# Seventeen nanobody mutants against a CIA30-domain proteinThe target is the NADH:ubiquinone oxidoreductase intermediate-associated protein 30 domain-containing protein from Sordariomycetes.

Target sequence: MYSTDLVFRLWDPALWIASDDTVRGGRSFSNLTIAPDTATFSGFLDKDSLGGAGFASQRTKGSLDWDLAEWDGLLLSVALSDGKLYTLTVKDVLPENDTDSSLLYERNFTLPAGAGEGVKLSWSGFVPTLRGRTQPDAKPLDTSSIKRLSIMMRSYFGEQEGLFNLTLNSIGAFRSPGTGYA

Starting nanobody (VHH), numbered sequentially along the chain: QVQLVESGGGLVQAGGSLRLSCAASESISSFSIMGWFRQAPGPEREFVATIMLDNGRTYYRNSVKGRFTISRDNAKNTVYLQMNNMKPEDTAVYYCAAVPRVPTPTTTYAIYWGQGTQVTVSS

Co-folded model of the target and the binder:
Amino acid sequence: MYSTDLVFRLWDPALWIASDDTVRGGRSFSNLTIAPDTATFSGFLDKDSLGGAGFASQRTKGSLDWDLAEWDGLLLSVALSDGKLYTLTVKDVLPENDTDSSLLYERNFTLPAGAGEGVKLSWSGFVPTLRGRTQPDAKPLDTSSIKRLSIMMRSYFGEQEGLFNLTLNSIGAFRSPGTGYA
Amino acid sequence: QVQLVESGGGLVQAGGSLRLSCAASESISSFSIMGWFRQAPGPEREFVATIMLDNGRTYYRNSVKGRFTISRDNAKNTVYLQMNNMKPEDTAVYYCAAVPRVPTPTTTYAIYWGQGTQVTVSS
Repeated sequence: MYSTDLVFRLWDPALWIASDDTVRGGRSFSNLTIAPDTATFSGFLDKDSLGGAGFASQRTKGSLDWDLAEWDGLLLSVALSDGKLYTLTVKDVLPENDTDSSLLYERNFTLPAGAGEGVKLSWSGFVPTLRGRTQPDAKPLDTSSIKRLSIMMRSYFGEQEGLFNLTLNSIGAFRSPGTGYA
Repeated sequence: QVQLVESGGGLVQAGGSLRLSCAASESISSFSIMGWFRQAPGPEREFVATIMLDNGRTYYRNSVKGRFTISRDNAKNTVYLQMNNMKPEDTAVYYCAAVPRVPTPTTTYAIYWGQGTQVTVSS
């Protein structure tokens, strides 16, 4: 039996940067602690930041240049979950200035607290947004040109807050065996 | 197995001071974040203060800023909460929390919590 999964080489601290709401006057913060076989996304989410729109996130630097057109979505292997709601985002076009807002595609996920499991995030579950607003008329995500990946913790107006901790074994892609051809 | 033990709770008059301690069973260098939370009667445990153990940066709930101070003593594996000018609204069970820097084979929780210490502020 052959695996149809792909695992990306992402566990390099130089590839990641925090993008927390502190740049907009909030008080939430995140860390991404890289170990040989894991990455730990942790921090503190302040529910009062930005009137309830607070967030903490970690994003890749530069451009990834991933072509995932043959794949059905992203696959997270989770080692340890706190049971909170997280968001994975991707961009297929980067803004000219890194600080500019630009269209992104986001997918929420949650796992029970404790020892983790795999999470399949099909492309169809990613929702286009700009400045926190859904963009129903946005172009489809170009999965042949994934340029940025981020993981985010958001307050959703106080639905969640406080310490957070999610440990990933890996981020990859998945596809169904033998269904890629017609 | 990580254990967090709070101490220093008790009864204090309004305007008074208390100092809480949270002793960790291992070096606090194994944690990225430690903090204090509290729960009055009701379902929610609310944030009080956190400290990032890599750089010492601190964060506070707005209602306690200027009155409460979180600090650490690496040699004693202990984090403190100094509570000054206390108010009846500060009455709660205070919990210490810690976030592991990375999981180890013995890591069982994403966030570790102490058992809590009662703080009561009388008028």

Every structure and every binding outcome below is computed, not measured, and any of them may be mistaken.

## M52E + A110E

This mutant puts an acid at two binder positions. M52, in CDR2, packs against the target's F29. A110, in CDR3, sits against L80, D82 and N165 of the target, and its backbone hydrogen-bonds to N165.

Incorporating M52E and A110E is predicted to reduce affinity by a large margin, so the working design is still the starting sequence. The model finds no reliable placement for this mutant, so its new contacts can't be read. A likely contributor is charge: E110 would bring a negative group next to the target's D82, which is also acidic.

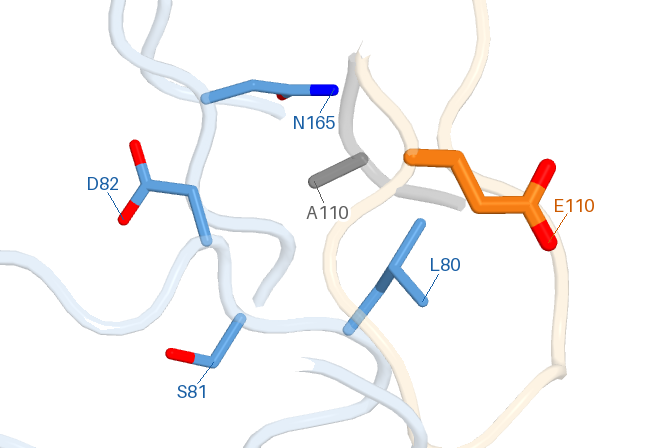
A110E laid onto the earlier design's pose, with the old side chain in gray, the new one in orange and the target's L80, S81, D82 and N165 in blue. In every panel, a dashed line is a polar contact in that particular model; the discussion ignores those that don't recur across predictions.

## D54G + Y109N

D54 is in CDR2 and has no lasting contact with the target. Y109 is in CDR3 and only grazes the target's L80. The mutant replaces the first with glycine and the second with asparagine.

Together, D54G and Y109N appear to improve binding to the target in the model, by a clear step. Both substitutions are carried forward into the working design. The contacts don't say why: G54 still touches nothing steadily, and N109 still only grazes L80. Since the two came together, neither can claim the gain.

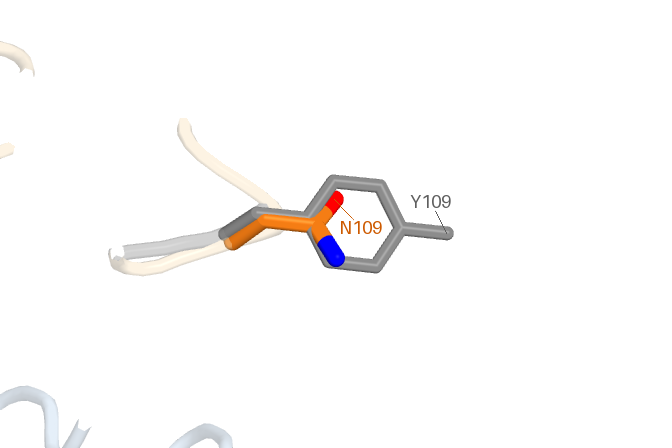
Y109N in CDR3, with no target residue close enough to be drawn.

## I33L + T50S

I33, in CDR1, packs on the target's F29, G43 and L163. T50, in CDR2, packs on F44. Both substitutions look conservative: leucine is an isomer of isoleucine, and serine is threonine without its methyl group.

As far as binding the target goes, the pair I33L and T50S is predicted to be strongly detrimental, and the working design stays as it was. L33 keeps only G43, losing F29 and L163, while S50 lets go of F44 and makes just a light contact with F29. The probable reason is lost hydrophobic contact with the target's greasy side chains, though the model can't say which substitution costs more.

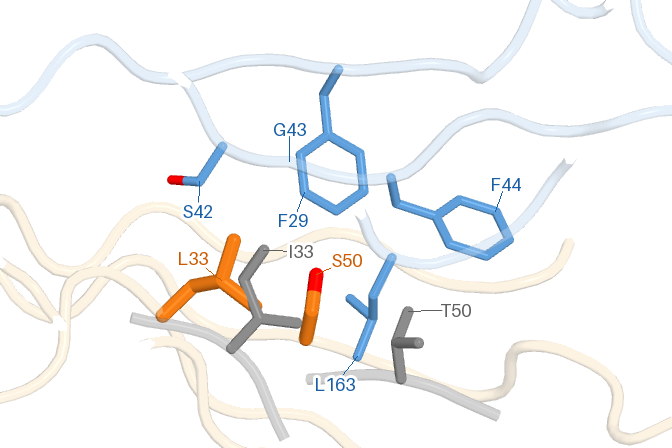
I33L and T50S beside the target's F29, S42, G43, F44 and L163.

## R101Q + A110Y

R101 is a CDR3 residue in slight contact with the target's T33 and T40. A110 is the small residue against L80, D82 and N165, here replaced by a large aromatic one.

For the binder carrying R101Q and A110Y, the association with the target is predicted to be heavily disfavored relative to the working design, which is kept. On paper the contacts look healthy. Q101 packs on T33 and its backbone hydrogen-bonds to T40, Y110 keeps everything A110 had, and the binder's E44 gains a salt bridge with the target's K47. The one listed loss is V102's packing on T33. These contacts don't explain so large a drop; the much greater bulk of tyrosine may be part of it.

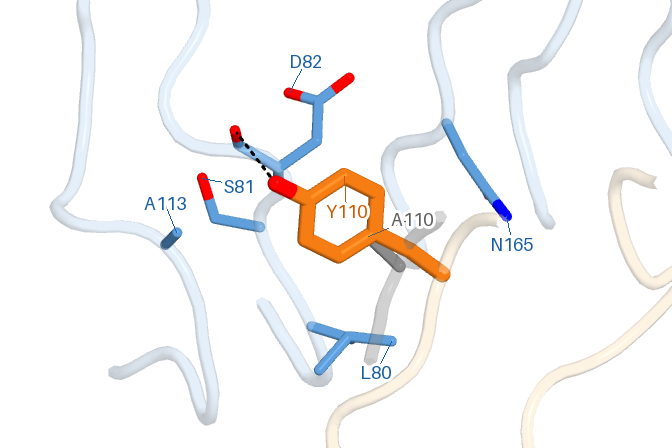
A110Y beside the target's L80, S81, D82, A113 and N165.

## M52W + I111F

Here two large aromatics go in. M52 again starts out packed on the target's F29, and I111, near the end of CDR3, packs on L163.

The M52W, I111F variant, set against the working design, is predicted to be a much weaker binder of the target, and neither substitution is kept. W52 leaves F29 and rests on S30 and N31 instead. F111 actually gains partners, touching D82, L163, F164 and N165. Meanwhile V102 loses T33 and A110 loses L80. One reading is that the added bulk disturbs neighboring contacts that matter more than the new ones.

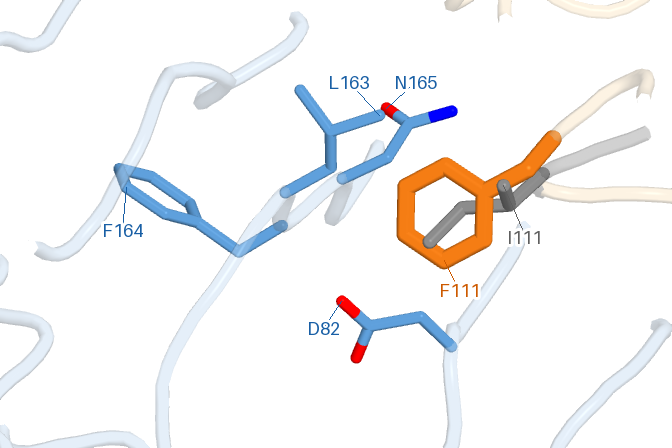
I111F beside the target's D82, L163, F164 and N165.

## S32A + T50G

S32 is in CDR1 and lightly touches the target's S42. T50 is the CDR2 residue packed on F44. Both side chains are cut back, the second one entirely.

Incorporating S32A and T50G is predicted to reduce affinity greatly, so the working design is unchanged. A32 makes only light contacts, with N31, T33 and S42, and G50 has no steady contact at all. The binder's I33 picks up S42, which evidently doesn't compensate. Glycine has no side chain to offer F44, and that is a plausible source of at least some of the loss.

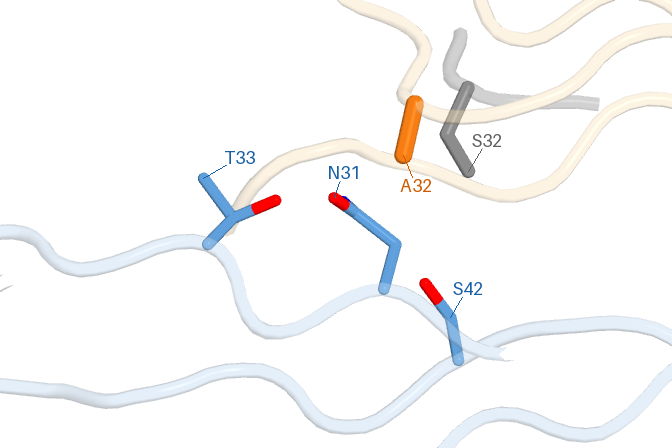
S32A beside the target's N31, T33 and S42.

## A97V + V102I

A97 and V102 are both in CDR3. A97 brushes the target's L163, while V102 packs on T33. Each substitution adds a little hydrophobic bulk.

A97V and V102I together appear to impair binding to the target severely in the model, and the working design stands. V97 now packs properly on L163, and I102 has moved from T33 to A35. More greasy contact at L163 clearly isn't enough here. The extra size may be poorly accommodated, but the contacts alone don't settle that.

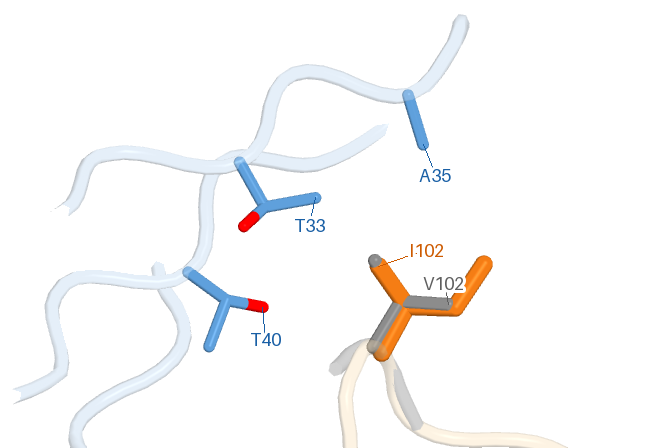
V102I beside the target's T33, A35 and T40.

## A97E + P103S

The same A97, with its slight contact to the target's L163, now becomes an acid. P103, also in CDR3, packs on T167 and is replaced by a small polar serine.

As far as binding the target goes, A97E with P103S is predicted to be highly detrimental, and the working design isn't changed. There is no trustworthy placement for the mutant, so what E97 and S103 would touch is unknown. A charged side chain facing the hydrophobic L163 is a reasonable suspect, but P103S was never separated from it.

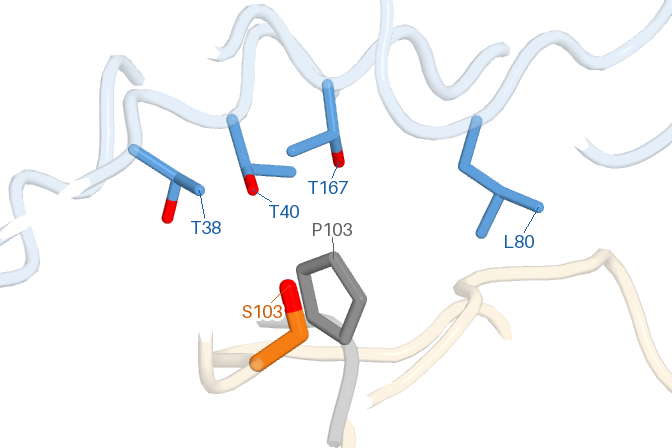
P103S laid onto the earlier design's pose, beside the target's T38, T40, L80 and T167.

## R57L + V99L

R57, in CDR2, has no steady contact with the target. V99, in CDR3, packs on L163 and N165, and leucine makes it slightly longer.

For the binder carrying R57L and V99L, the association with the target is predicted to be disfavored relative to the working design, by a plain but not extreme margin. Neither substitution is retained. L57 still touches nothing steadily and L99 keeps both of V99's partners. The changes are elsewhere: backbone hydrogen bonds appear from P100 to N165 and from R101 to T40, and I33 gains S42 but loses F29 and L163, while V102 loses T33. The lost hydrophobic packing probably outweighs the new hydrogen bonds.

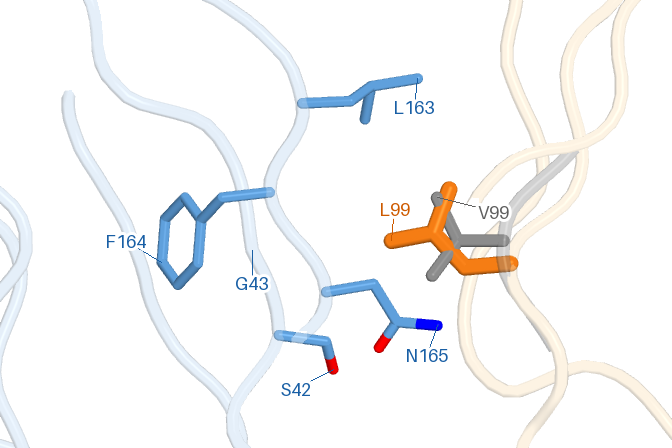
V99L beside the target's S42, G43, L163, F164 and N165.

## A97N + V102T

This mutant makes the same two CDR3 positions polar. A97 brushes the target's L163 and V102 packs on T33, as before.

The A97N, V102T variant, set against the working design, is predicted to be a far weaker binder of the target, so the working design carries on as it is. N97 packs on L163, but T102 has no lasting contact. Around them, F37 trades L163 for G162, I33 loses F29, I111 adds D82, and the backbone of F47 hydrogen-bonds to E161. Threonine is more polar than valine, which may make it a poorer packing residue at 102.

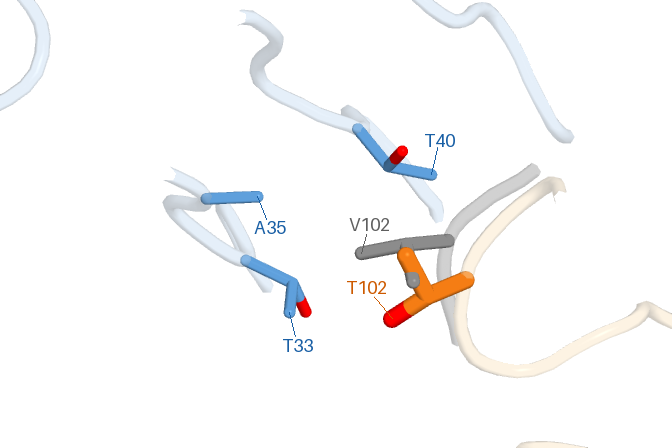
V102T beside the target's T33, A35 and T40.

## I33V + M52N

Back to CDR1 and CDR2. I33 packs on the target's F29, G43 and L163, and valine trims it by one carbon. M52 packs on F29, and asparagine makes it shorter and polar.

Incorporating I33V and M52N is predicted to boost affinity clearly, and both join the working design alongside D54G and Y109N. V33 keeps all three partners. N52 stays on F29 and adds a hydrogen bond to N31. S32 gains hydrogen bonds too, from its backbone to N31 and also to S42, and T50 now reaches F29; V102 gives up T33. The likely benefit is polar pairing with N31 and S42 without losing the packing on F29.

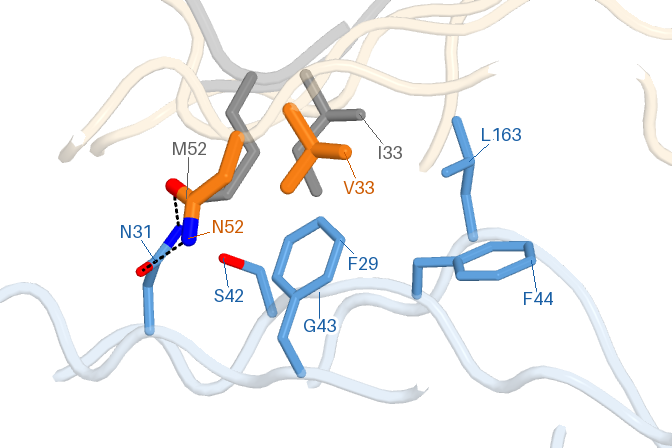
I33V and M52N beside the target's F29, N31, S42, G43, F44 and L163.

## S32V + I111L

S32 now hydrogen-bonds to the target's N31 through its backbone and also to S42. I111 still packs on L163. The mutant makes S32 hydrophobic and swaps I111 for its isomer.

S32V and I111L together appear to impair binding to the target in the model, to a plain degree, and the working design is kept. V32 packs on N31 but has none of the hydrogen bonds, and L111 touches F164 as well as L163. Losses also spread: T50 comes off F29, N52 drops its hydrogen bond to N31, and V102 leaves A35. Valine's side chain can't hydrogen-bond, which probably accounts for part of the penalty.

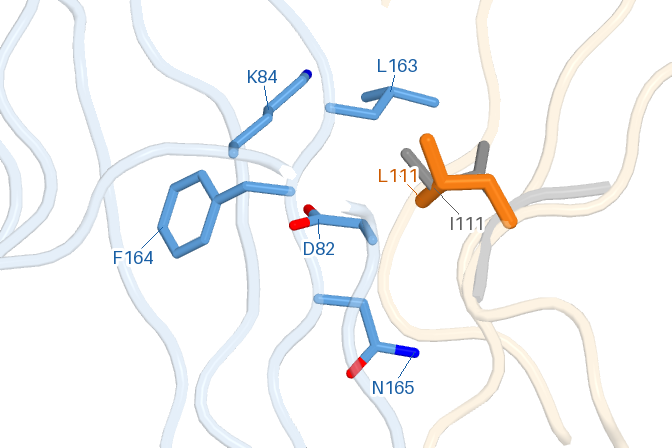
I111L beside the target's D82, K84, L163, F164 and N165.

## T106S + A110P

T106 is a CDR3 residue with no steady contact to the target. A110 is still set against L80, D82 and N165, with its backbone hydrogen bond to N165. Proline there is larger than alanine but still compact.

As far as binding the target goes, T106S with A110P is predicted to be beneficial, by a clear margin, and both substitutions enter the working design. S106 still touches nothing steadily. P110 keeps every contact of A110, including the backbone hydrogen bond, and adds S81. S32 gains a further hydrogen bond to N31 and F37 gains F44, while V102 leaves A35 and E44 ends up near the target's E161, a like-charge pairing. The extra nonpolar surface of proline is a plausible help, though T106S wasn't tested apart from it.

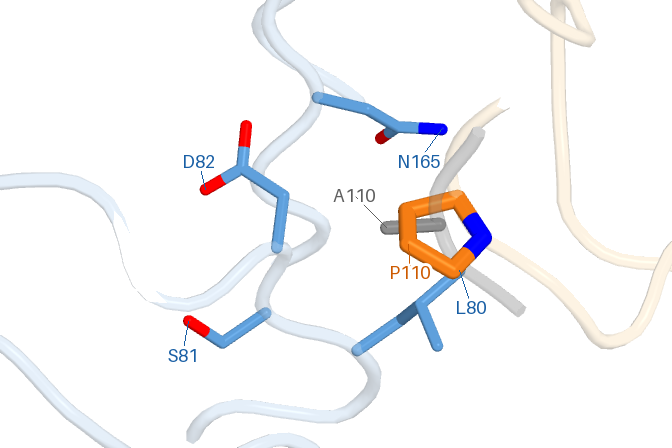
A110P beside the target's L80, S81, D82 and N165.

## V33F + T50V

V33 packs on the target's F29, G43 and L163, and T50 on F29 and F44. This mutant enlarges the first and makes the second fully hydrophobic.

For the binder carrying V33F and T50V, the association with the target is predicted to be strongly disfavored relative to the working design, which remains in place. F33 touches more than V33 did, adding N31 and S42. V50 swaps F29 for L163. However, S32 loses all its hydrogen bonds to N31 and S42. The large phenylalanine may be crowding out that polar network.

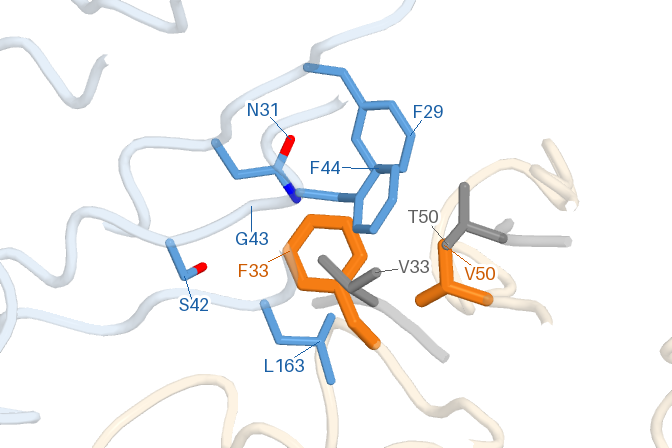
V33F and T50V beside the target's F29, N31, S42, G43, F44 and L163.

## T50R + V102G

T50 packs on the target's F29 and F44, and V102 is back against T33. One becomes long and positively charged, the other loses its side chain.

The T50R, V102G variant, set against the working design, is predicted to be a drastically weaker binder of the target, and it is dropped. No dependable pose emerges, so the new contacts stay unknown. Glycine can't replace valine's side-chain packing, and arginine is far bulkier than threonine; either could contribute.

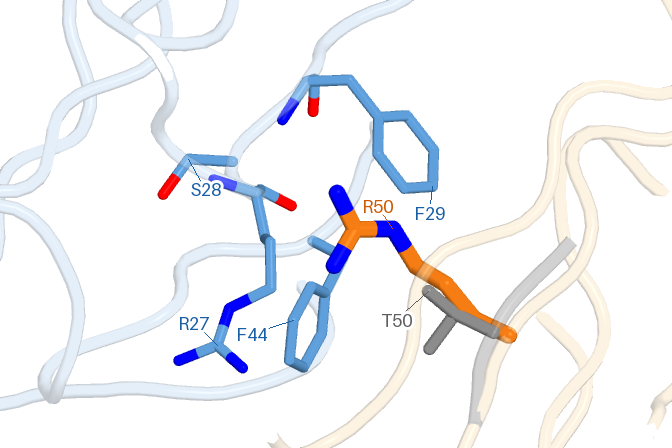
T50R laid onto the earlier design's pose, beside the target's R27, S28, F29 and F44.

## I51E + T108E

I51, in CDR2, lightly touches the target's F29. T108, in CDR3, lightly touches L80. Both become glutamate.

Incorporating I51E and T108E is predicted not to alter affinity noticeably. With no gain to bank, the working design keeps I51 and T108. E51 still just brushes F29, E108 shifts its slight contact to G114, and S32 loses one hydrogen bond to N31 while its backbone one persists. Both positions had little contact to lose, which may be why the charges are tolerated.

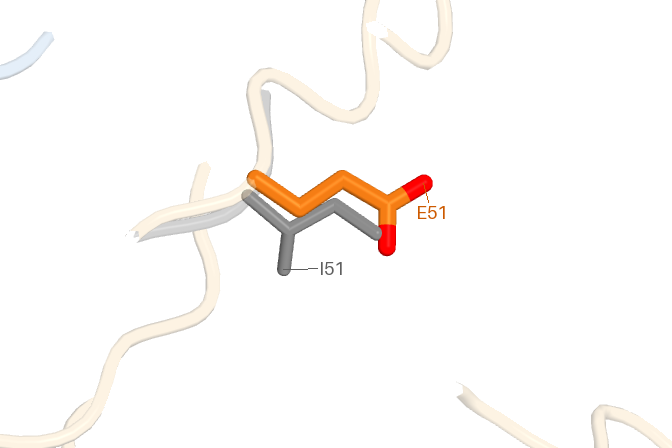
I51E in CDR2, with no target residue close enough to be drawn.

## S32P + V102T

S32 hydrogen-bonds to the target's N31 and S42, including through its backbone to N31. V102 packs on T33. Proline and threonine take their places.

S32P and V102T together appear to impair binding to the target very badly in the model, so neither is adopted. P32 only skims N31 and S42, and T102 has light contacts with T33, A35, T38 and T40 in place of firm packing. Proline's side chain can't hydrogen-bond, so losing S32's polar contacts is a likely part of the cost.

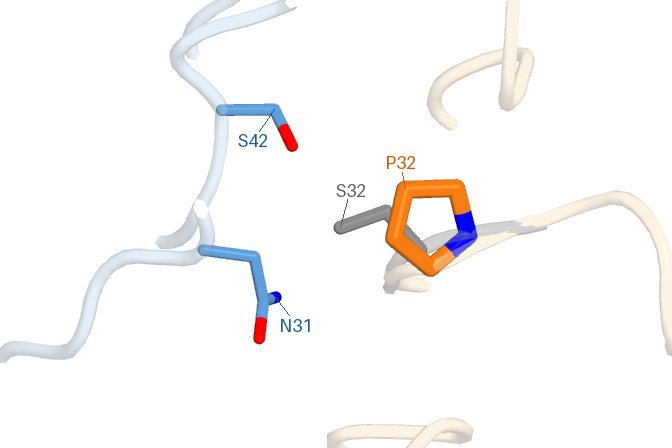
S32P beside the target's N31 and S42.

## The final design

The best design overall is the working design as it stood after T106S and A110P. It carries I33V, M52N, D54G, T106S, Y109N and A110P, and is predicted to bind far better than the starting nanobody.

Final sequence: QVQLVESGGGLVQAGGSLRLSCAASESISSFSVMGWFRQAPGPEREFVATINLGNGRTYYRNSVKGRFTISRDNAKNTVYLQMNNMKPEDTAVYYCAAVPRVPTPSTTNPIYWGQGTQVTVSS

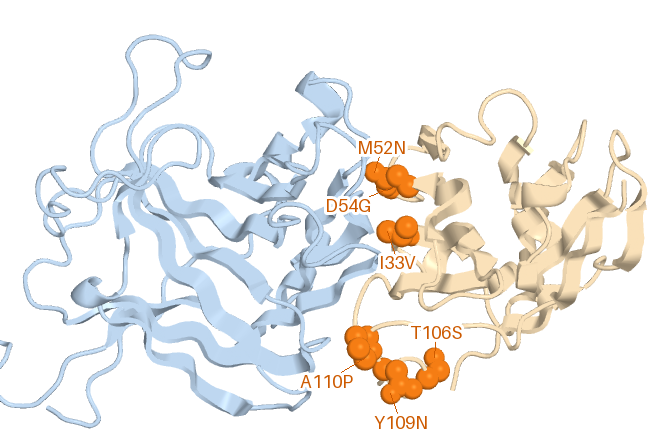
The whole final complex, with the target in pale blue, the binder in pale orange and the side chains that differ from the start as orange spheres.

## What this target wants from a binder

The predictions favor a binder that covers the target's greasy patch of F29, F44 and L163 while serving the polar N31 and S42 beside it. Every mutant here carried two substitutions, so these lessons concern positions, not proven single effects.

At 33, a compact branched residue looks best: valine keeps the packing, while leucine and phenylalanine both appear in poor mutants. At 50, threonine is worth keeping, since serine, glycine, valine and arginine all coincide with large predicted losses. V99 and I111 supply packing on L163, and none of the replacements tried there came out ahead.

Polar side chains suit the N31 and S42 side. S32 is best left as serine, as alanine, valine and proline all accompany weaker predictions, and N52 adds a hydrogen bond while still packing on F29. At 110, a compact nonpolar residue is favored against L80, S81, D82 and N165: proline does well, while tyrosine and glutamate sit in poor mutants. V102 should probably stay valine, given the failures with isoleucine, threonine and glycine.

The main things to avoid are acids at 52, 97 and 110, and large aromatics at 33, 52, 110 and 111. More contacts don't guarantee a better prediction, as A110Y and V33F show in their pairs. At the lightly touching positions 51 and 108, by contrast, even glutamate seems to be tolerated.